The target is the bacterial large ribosomal subunit protein uL5.

Target sequence: MNNLLKQYREKIAPALMANFEYKNKMAVPNLNKIVINVGVGQALKDKEFIEAVVKTLERITGQRPVKTLAKKAISNFKIREGQIIGVMVTLRGAMMWDFVEKLVKITLPRVRDFRGISPKSFDKKGSYSLGLKEYICFPEISQDEVERLHGLQVNVVTTARTEAEGRALLTELGFPFKTEENK

Starting minibinder sequence: DDDDENDPQFRKGELLIIILKIIALILAEKYGASEEQIEEVLNEFNRLMKYLKEEHLYYKEEHGNFDGFYEQLLKDENFELFMKDIMKIILRQ

Backbone model:
Amino acid sequence: MNNLLKQYREKIAPALMANFEYKNKMAVPNLNKIVINVGVGQALKDKEFIEAVVKTLERITGQRPVKTLAKKAISNFKIREGQIIGVMVTLRGAMMWDFVEKLVKITLPRVRDFRGISPKSFDKKGSYSLGLKEYICFPEISQDEVERLHGLQVNVVTTARTEAEGRALLTELGFPFKTEENK
Amino acid sequence: DDDDENDPQFRKGELLIIILKIIALILAEKYGASEEQIEEVLNEFNRLMKYLKEEHLYYKEEHGNFDGFYEQLLKDENFELFMKDIMKIILRQ
């Protein structure tokens, strides 16, 4: 069993239940899924880059990502219907918990000049969006293998009902939110 | 795991949730719940389904199989407490 999931079940969920005074275990906020996305619309002619992104996400997550397609043409950006515009992977269950543990305990601390993640990136339902400028912070990635740097977006979808619940959940899970001093 | 979702013990829990959801929607109509109240009820059932999936995974990790999962699920008062919360949403005026 993943150590963070075990900690959630044994310590974090009870603490949240007490703090928010939930009477029923199902009401306690939990992680739902992680959606990781890399936009590749600017790499229209570079199929090797798109395949490199696919391999990178698969290595980081342990799950094969999917290519996302444009559903409508966007003439201002020369994007046609059916064109690959992104690479996405959705993590659930055990793979989700493994990724979150790695993200919080290893990847985020490795970010250059890391000062914390923004506390303002919650939606009103308590899900969180995080942008990482460089994927090299993941331990699976060697700097020797980096041909073209790209960022990735991590969307942490929760079962929270409010921003306060979502923030409390991610704080208890160890997400390193920056203080007002660091703004 | 997809194979875990084919477990008969999981399917029994899934069926129970579907039945409770149908009952909740019937009661929502009976008591004139608004579209917002109905959406809130549906969101709660989505959360309950996620809870079922996680408890099923945890049970496998603890016991090495799924034998007795449904029986243990029924002993947990969470379904009763959950339906009380659902009724609070439906009856809110």
């Amino acid at each position: 069993m993943n150590n963070l999931l075990k900690q959630y079940r044994e310590k974090i969920a009870p603490a949240l239940m007490a703090n928010f005074e939930y009477k029923n275990k199902m009401a306690v906020p939990n992680l739902n899924k992680i959606v990781i996305n890399v936009g590749v619309g600017q790499a229209l002619k570079d199929k090797e880059f798109i395949e490199a992104v696919v391999k990178t996400l698969e290595r980081i997550t342990g799950q094969r990502p999917v290519k996302t397609l444009a559903k409508k043409a966007i003439s201002n950006f020369k994007i046609r219907e059916g064109q690959i515009i992104g690479v996405m992977v959705t993590l659930r269950g055990a793979m989700m918990w493994d990724f979150v543990e790695k993200l919080v305990k290893i990847t985020l601390p490795r970010v250059r000049d890391f000062r914390g993640i923004s506390p303002k990136s919650f939606d009103k339902k308590g899900s969180y969006s995080l942008g990482l400028k460089e994927y090299i912070c993941f331990p699976e990635i060697s700097q020797d293998e980096v041909e073209r740097l790209h960022g990735l977006q991590v969307n942490v979808v929760t079962t929270a009902r409010t921003e306060a619940e979502g923030r409390a959940l991610l704080t208890e899970l160890g997400f390193p939110f920056k203080t007002e001093e660091n703004k | 795991d997809d194979d875990d979702e084919n477990d008969p013990q999981f399917r029994k829990g899934e069926l129970l949730i579907i039945i409770l959801k149908i009952i909740a929607l019937i009661l929502a109509e009976k008591y004139g719940a608004s579209e917002e109240q109905i959406e809130e009820v549906l969101n709660e059932f989505n959360r309950l389904m996620k809870y079922l999936k996680e408890e099923h995974l945890y049970y496998k990790e603890e016991h090495g199989n799924f034998d007795g999962f449904y029986e243990q699920l029924l002993k947990d008062e969470n379904f009763e407490l959950f339906m009380k919360d659902i009724m609070k949403i439906i009856l809110r005026q």

All the structures and binding effects described here come from computation, not from measurement.

## Positions 47, 48 and 51

What do serine in place of the binder's Arg47, lysine in place of Leu48 and phenylalanine in place of Tyr51 do to the interaction? They are predicted to loosen it.

In the parent sequence, meaning the best design so far, Arg47 hydrogen-bonds to the backbone of target Thr159 and Ala160, while Leu48 and Tyr51 rest against target Met26. The variant cannot be placed reliably on the target. Lost hydrogen bonds or a charge beside methionine could be responsible, but no single swap can be blamed.

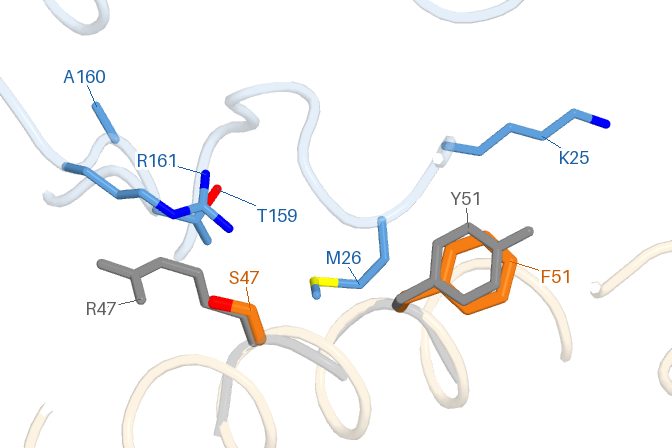
Serine and phenylalanine in place of Arg47 and Tyr51, overlaid on the parent pose near target Met26, Thr159 and Ala160, with old side chains gray, new ones orange and target residues blue. Each close-up shows one of several predicted models, with close polar atoms joined by dashes; a bond that most other predictions lack is treated as absent in the text.

## Position 55

With glutamine in place of Glu55, which way does binding move? Downward, according to the prediction.

Glu55, on the binder's third helix, forms a salt bridge with target Arg9. Glutamine is similar in size but neutral, so the charge probably matters, although the modelled complex is too uncertain to confirm this.

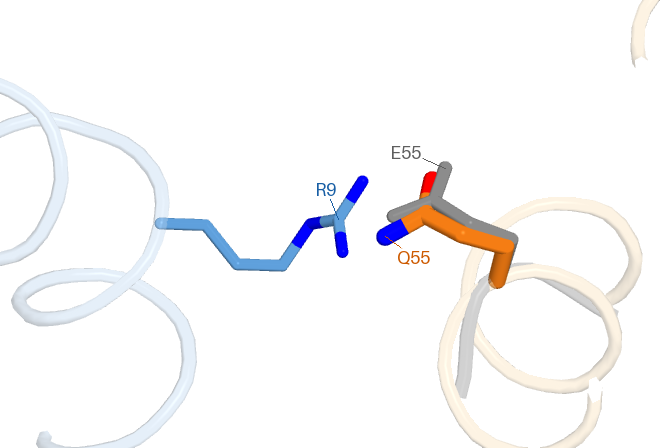
Glutamine in place of Glu55, overlaid on the parent pose beside target Arg9.

## Position 47

Would proline in place of Arg47 tighten or loosen the grip on the target? It is expected to loosen it.

No dependable binding arrangement emerges. Proline cannot reproduce arginine's hydrogen bonds to the target backbone, and because it lacks an amide hydrogen, it may also distort the third helix.

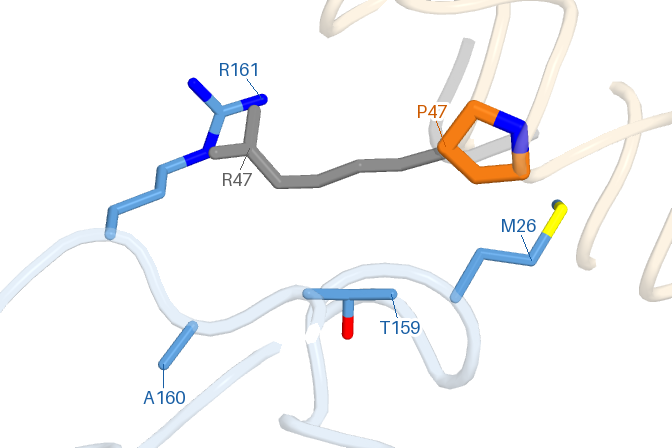
Proline in place of Arg47, near target Thr159, Ala160 and Arg161.

## Position 77

Would valine in place of Glu77 make the binder hold the target any differently? Yes, it is predicted to bind more strongly, and this design becomes the parent sequence.

Glu77 sits in a loop with no steady partner, whereas valine reaches target Met26, plausibly adding to the nonpolar cover around it. Elsewhere, binder Tyr58 meets target Leu5, binder Glu62 forms a salt bridge with target Arg9, and binder Asp76 gains a backbone hydrogen bond with target Lys25. Binder Glu61 and Leu81 lose touch with target Met1 and Asn24, respectively.

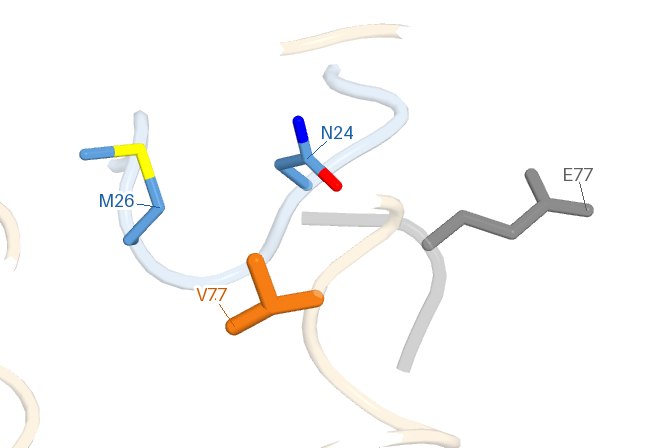
Valine in place of Glu77 near target Asn24 and Met26, with the old binder overlaid on the new pose.

## Positions 51, 54 and 55

With arginine in place of Tyr51, valine in place of Glu54 and isoleucine in place of Glu55, would the complex be more or less stable? Far less stable, as computed.

Tyr51 lies against target Lys25 and Met26, Glu54 grazes target Asn30, and Glu55 pairs with target Arg9. The new contacts are uncertain, but giving up both an aromatic surface and a salt bridge could explain the drop.

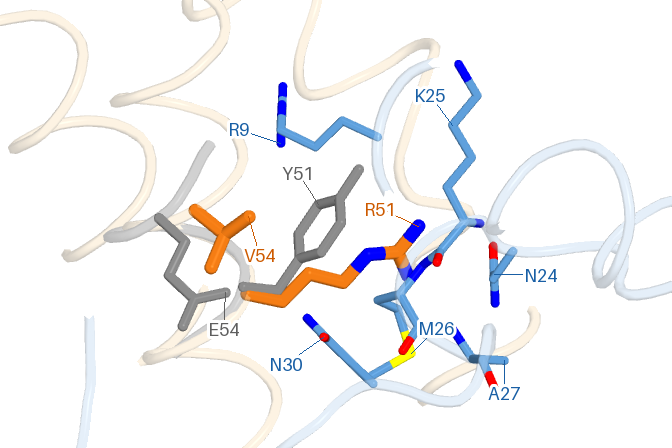
Arginine and valine in place of Tyr51 and Glu54, overlaid on the parent pose near target Arg9, Lys25, Met26 and Asn30.

## Position 50

Would valine in place of Lys50 strengthen the grip? No, predicted binding stays roughly where it was, and the parent sequence stands.

Lysine's hydrogen bond to the backbone of target Leu31 gives way to valine's contact with target Thr159. Binder Glu54 gains a hydrogen bond to target Trp97 and binder Glu61 regains target Met1, while binder Asp76 loses its backbone bond. These changes may simply cancel.

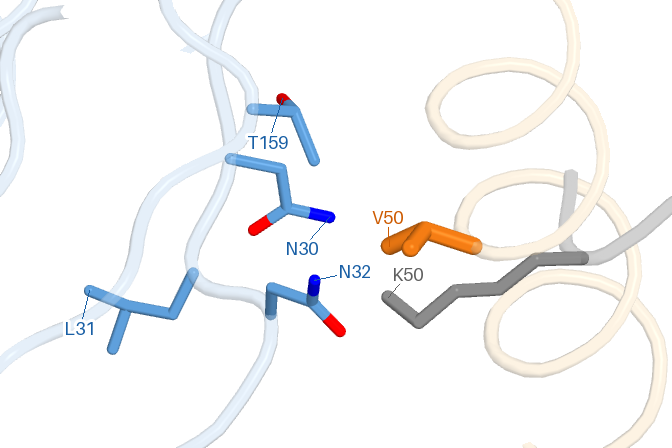
Valine in place of Lys50, near target Leu31, Asn32 and Thr159.

## Position 78

What does tyrosine in place of Asn78 do to the interaction? It loosens it greatly in the prediction.

This loop residue hydrogen-bonds through its backbone to target Asn24, and the variant yields no trustworthy pose. Tyrosine has the same backbone groups, so the trouble may lie in its bulk or in an altered loop shape.

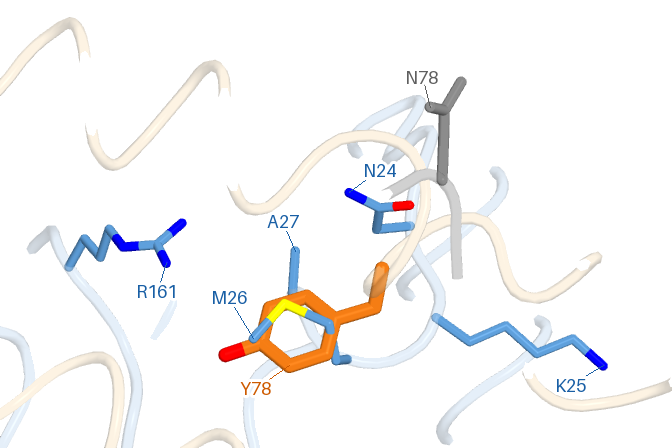
Tyrosine in place of Asn78, overlaid on the parent pose near target Asn24, Lys25 and Met26.

## Position 76

In which direction does tyrosine in place of Asp76 take binding? Downward: computed binding deteriorates.

Asp76, on the fourth helix, lies against target Lys25, shares a backbone hydrogen bond with it and pairs with its charge. Tyrosine keeps all but the salt bridge, which suggests that the negative charge is useful. A new hydrogen bond from binder Lys50 to target Asn32 apparently does not compensate.

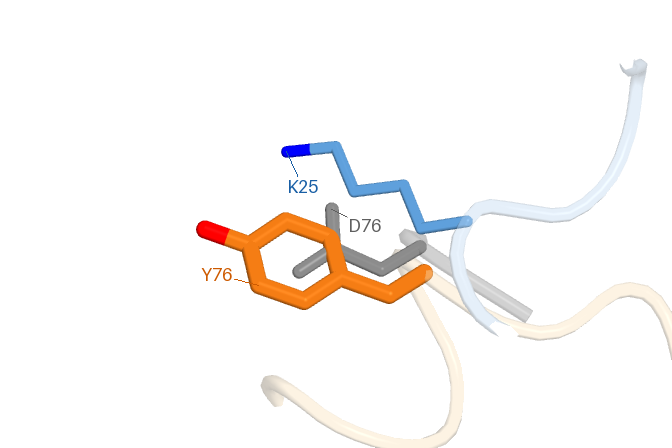
Tyrosine in place of Asp76, beside target Lys25.

## Positions 48, 58 and 82

Would the design bind any differently with isoleucine in place of Leu48, glutamine in place of Tyr58 and tyrosine in place of Phe82? Yes, it is expected to bind more weakly.

Positions 48 and 82 both still touch target Met26. Tyr58, however, spans target Met1, Leu5 and Arg9, and glutamine reaches only Arg9. That smaller footprint is a plausible cause, though the other swaps may contribute.

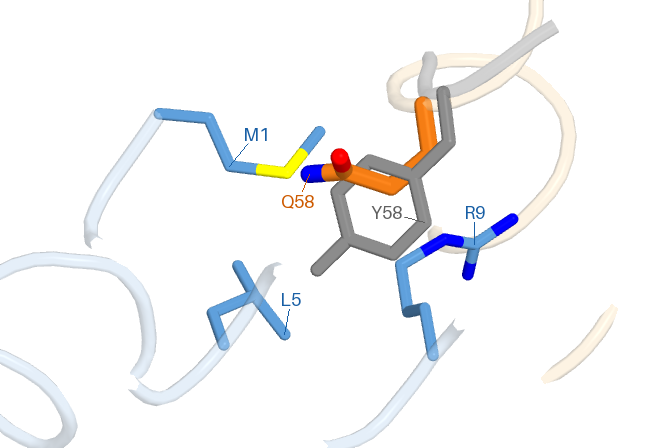
Glutamine in place of Tyr58, near target Met1, Leu5 and Arg9.

## Arginine at 78

Would arginine in place of Asn78 tighten or loosen the grip? Loosen it, by the prediction.

As with tyrosine, the binder cannot be positioned with confidence, so the fate of its hydrogen bond to target Asn24 is unknown. Setbacks with two such different large side chains hint that the loop prefers compact asparagine.

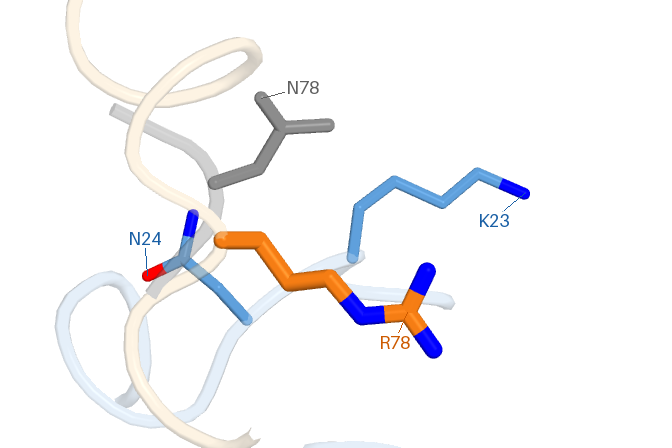
Arginine in place of Asn78, near target Lys23 and Asn24.

## Position 81

If glutamate went in place of Leu81, would the complex be more or less stable? About equally stable, as modelled, and the swap is not kept.

Both side chains reach from the fifth helix to target Lys23. Glutamate makes no salt bridge there despite the opposite charge, which may be why it adds nothing.

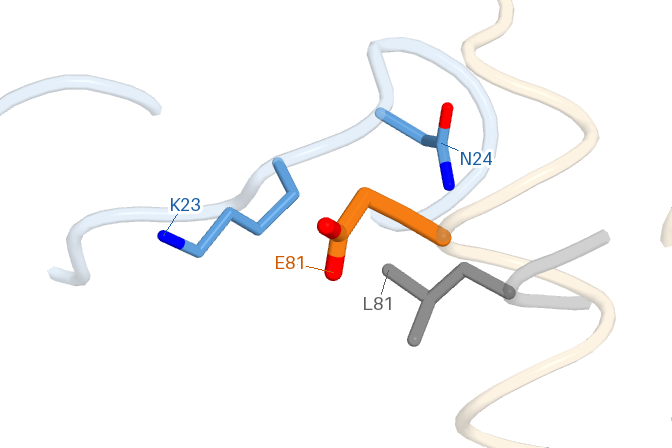
Glutamate in place of Leu81, near target Lys23 and Asn24.

## Position 54

Would phenylalanine in place of Glu54 strengthen the grip? Yes, it strengthens predicted binding, and it joins Val77 in the parent sequence.

Glutamate only brushes target Asn30, while the ring settles among target Leu5, Tyr8, Arg9, Asn30 and Trp97. The leucine and aromatic side chains there offer a nonpolar surface that probably suits phenylalanine. The gain comes even though the binder loses Glu62's salt bridge, Asp76's backbone bond and Val77's contact with target Met26.

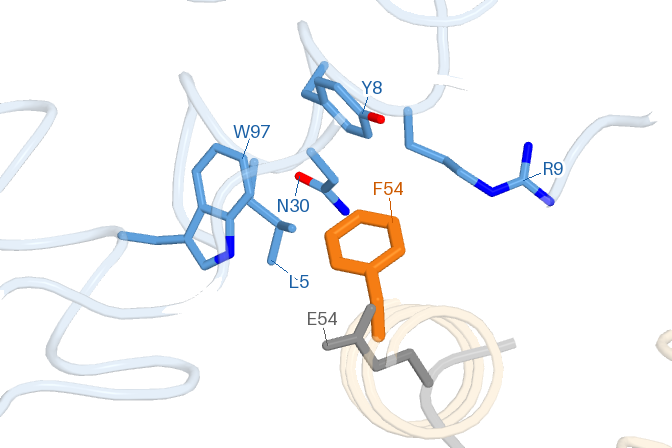
Phenylalanine in place of Glu54, among target Leu5, Tyr8, Arg9, Asn30 and Trp97.

## Positions 38, 61 and 85

What do tyrosine in place of Ile38, alanine in place of Glu61 and glutamate in place of Asp85 do to the interaction? They are predicted to loosen it sharply.

Only Glu61 has a steady partner in the parent sequence, target Met1, and the variant has no reliable placement. The contacts do not explain so large a loss.

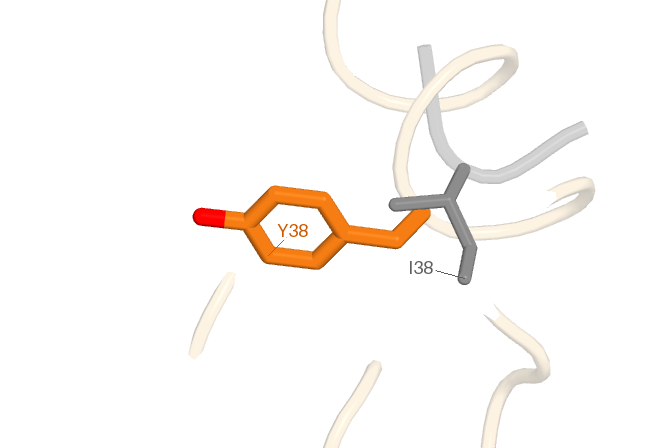
Tyrosine in place of Ile38, overlaid on the parent pose, with no target residue close enough to draw.

## Position 78 alongside Phe54

Now that the binder carries Phe54, which way does arginine in place of Asn78 move binding? Steeply downward, as computed.

Asn78 still makes its backbone hydrogen bond to target Asn24 in this parent sequence, and arginine again leaves the pose uncertain. Better packing at position 54 does not seem to make the loop more forgiving.

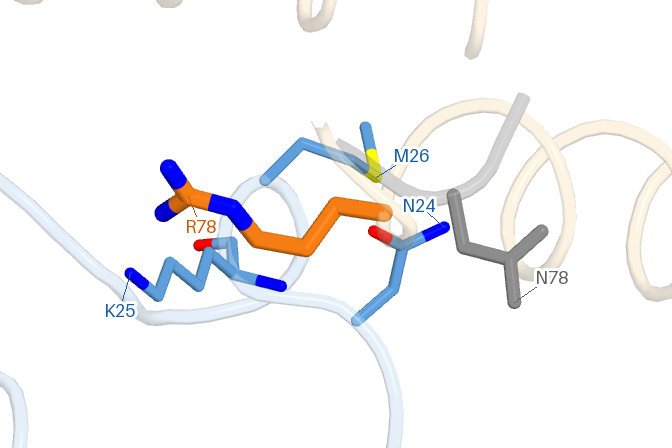
Arginine in place of Asn78, overlaid on the parent pose near target Asn24, Lys25 and Met26.

## Position 44

Would alanine in place of Glu44 change how the binder holds the target? Yes, predicted binding is far weaker.

Glu44 forms a salt bridge with target Arg161, whereas alanine merely skims target Met26. Target Thr159 also loses its hydrogen bond from binder Arg47 and its contact with binder Lys50. Since Arg47 sits close to the target's likewise positive Arg161, the glutamate may help make that proximity tolerable.

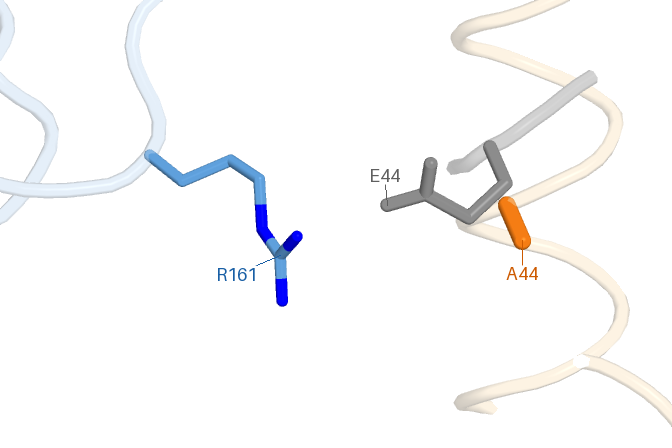
Alanine in place of Glu44, near target Arg161.

## Positions 48, 50 and 82

With phenylalanine in place of Leu48, valine in place of Lys50 and methionine in place of Phe82, would the complex be more or less stable? More stable in the prediction, and all three swaps enter the parent sequence.

Phe48 keeps leucine's contact with target Met26, Val50 keeps lysine's with target Asn32 and Thr159, and Met82 only grazes the Met26 that Phe82 lay against. Binder Arg47 gains packing with target Ala27 and Thr159, as does binder Leu57 with target Leu5. The binder gives up Asp76's salt bridge to target Lys25, Asn78's backbone bond and Phe54's contact with target Asn30. A better overall fit may outweigh those losses, but this design alone credits no single swap.

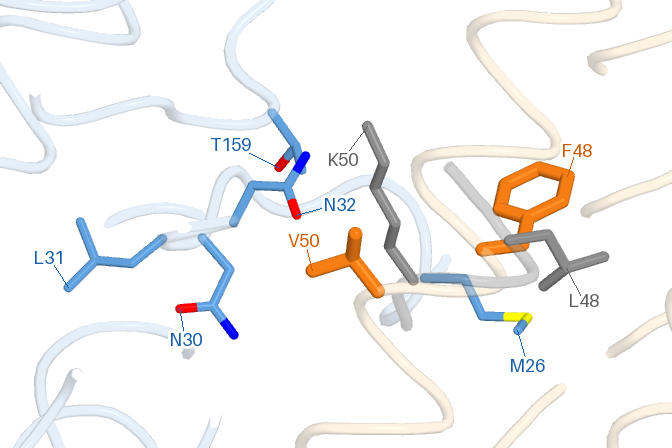
Valine and phenylalanine in place of Lys50 and Leu48, near target Met26, Asn32 and Thr159.

## Position 48

Would leucine back in place of Phe48 strengthen the grip? No, it is predicted to weaken it greatly.

Phe48 rests against target Met26, and with leucine no convincing pose remains. This isolates the ring as important alongside Val50 and Met82. Leucine served in earlier designs that had Phe82, so Met26 may need a large ring from one position or the other.

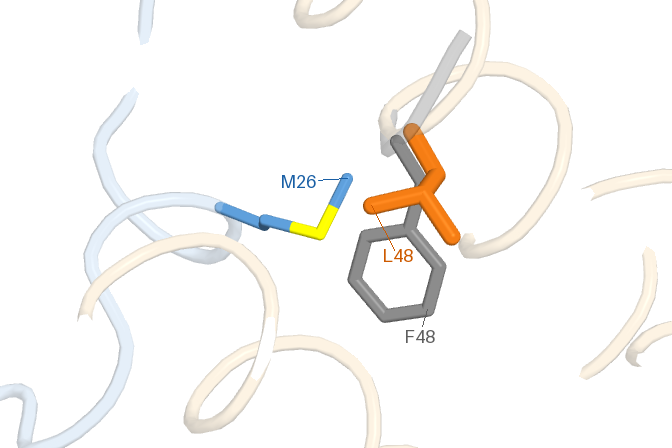
Leucine in place of Phe48, overlaid on the parent pose beside target Met26.

## What uL5 asks of a binder

The best design carries Phe48, Val50, Phe54, Val77 and Met82. It is predicted to bind far better than the starting sequence, with a confidently modelled interface.

Its sequence: DDDDENDPQFRKGELLIIILKIIALILAEKYGASEEQIEEVLNEFNRFMVYLKFEHLYYKEEHGNFDGFYEQLLKDVNFELMMKDIMKIILRQ

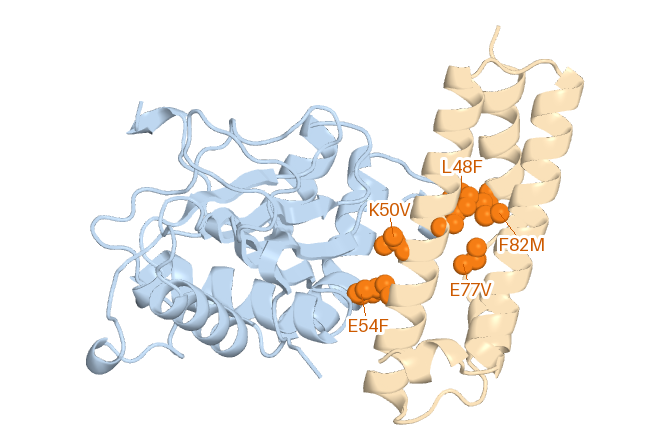
The whole final complex, with the target pale blue, the binder pale orange and the side chains that differ from the start as orange spheres.

The predictions favor nonpolar cover over two target patches, supplied mostly by the binder's third helix. Target Met26 is surrounded by the binder's aromatic Phe48, Tyr51 and Phe79 and its smaller Val77. The patch formed by target Met1, Leu5, Tyr8, Arg9 and Trp97 suits aromatic rings at binder position 54 and, less certainly, 58.

They also favor glutamates at binder positions 44 and 55, facing target Arg161 and Arg9, and arginine at 47 to reach the target backbone. Aspartate is preferred to tyrosine at 76, and in the best design it pairs with target Arg9. Positions 50 and 81 tolerate the charged and nonpolar options tried.

The changes to avoid, on these predictions, are neutralizing the acids at 44, 55 and 76, putting proline at 47, replacing Asn78 with a large side chain, and thinning the aromatic cover around target Met26.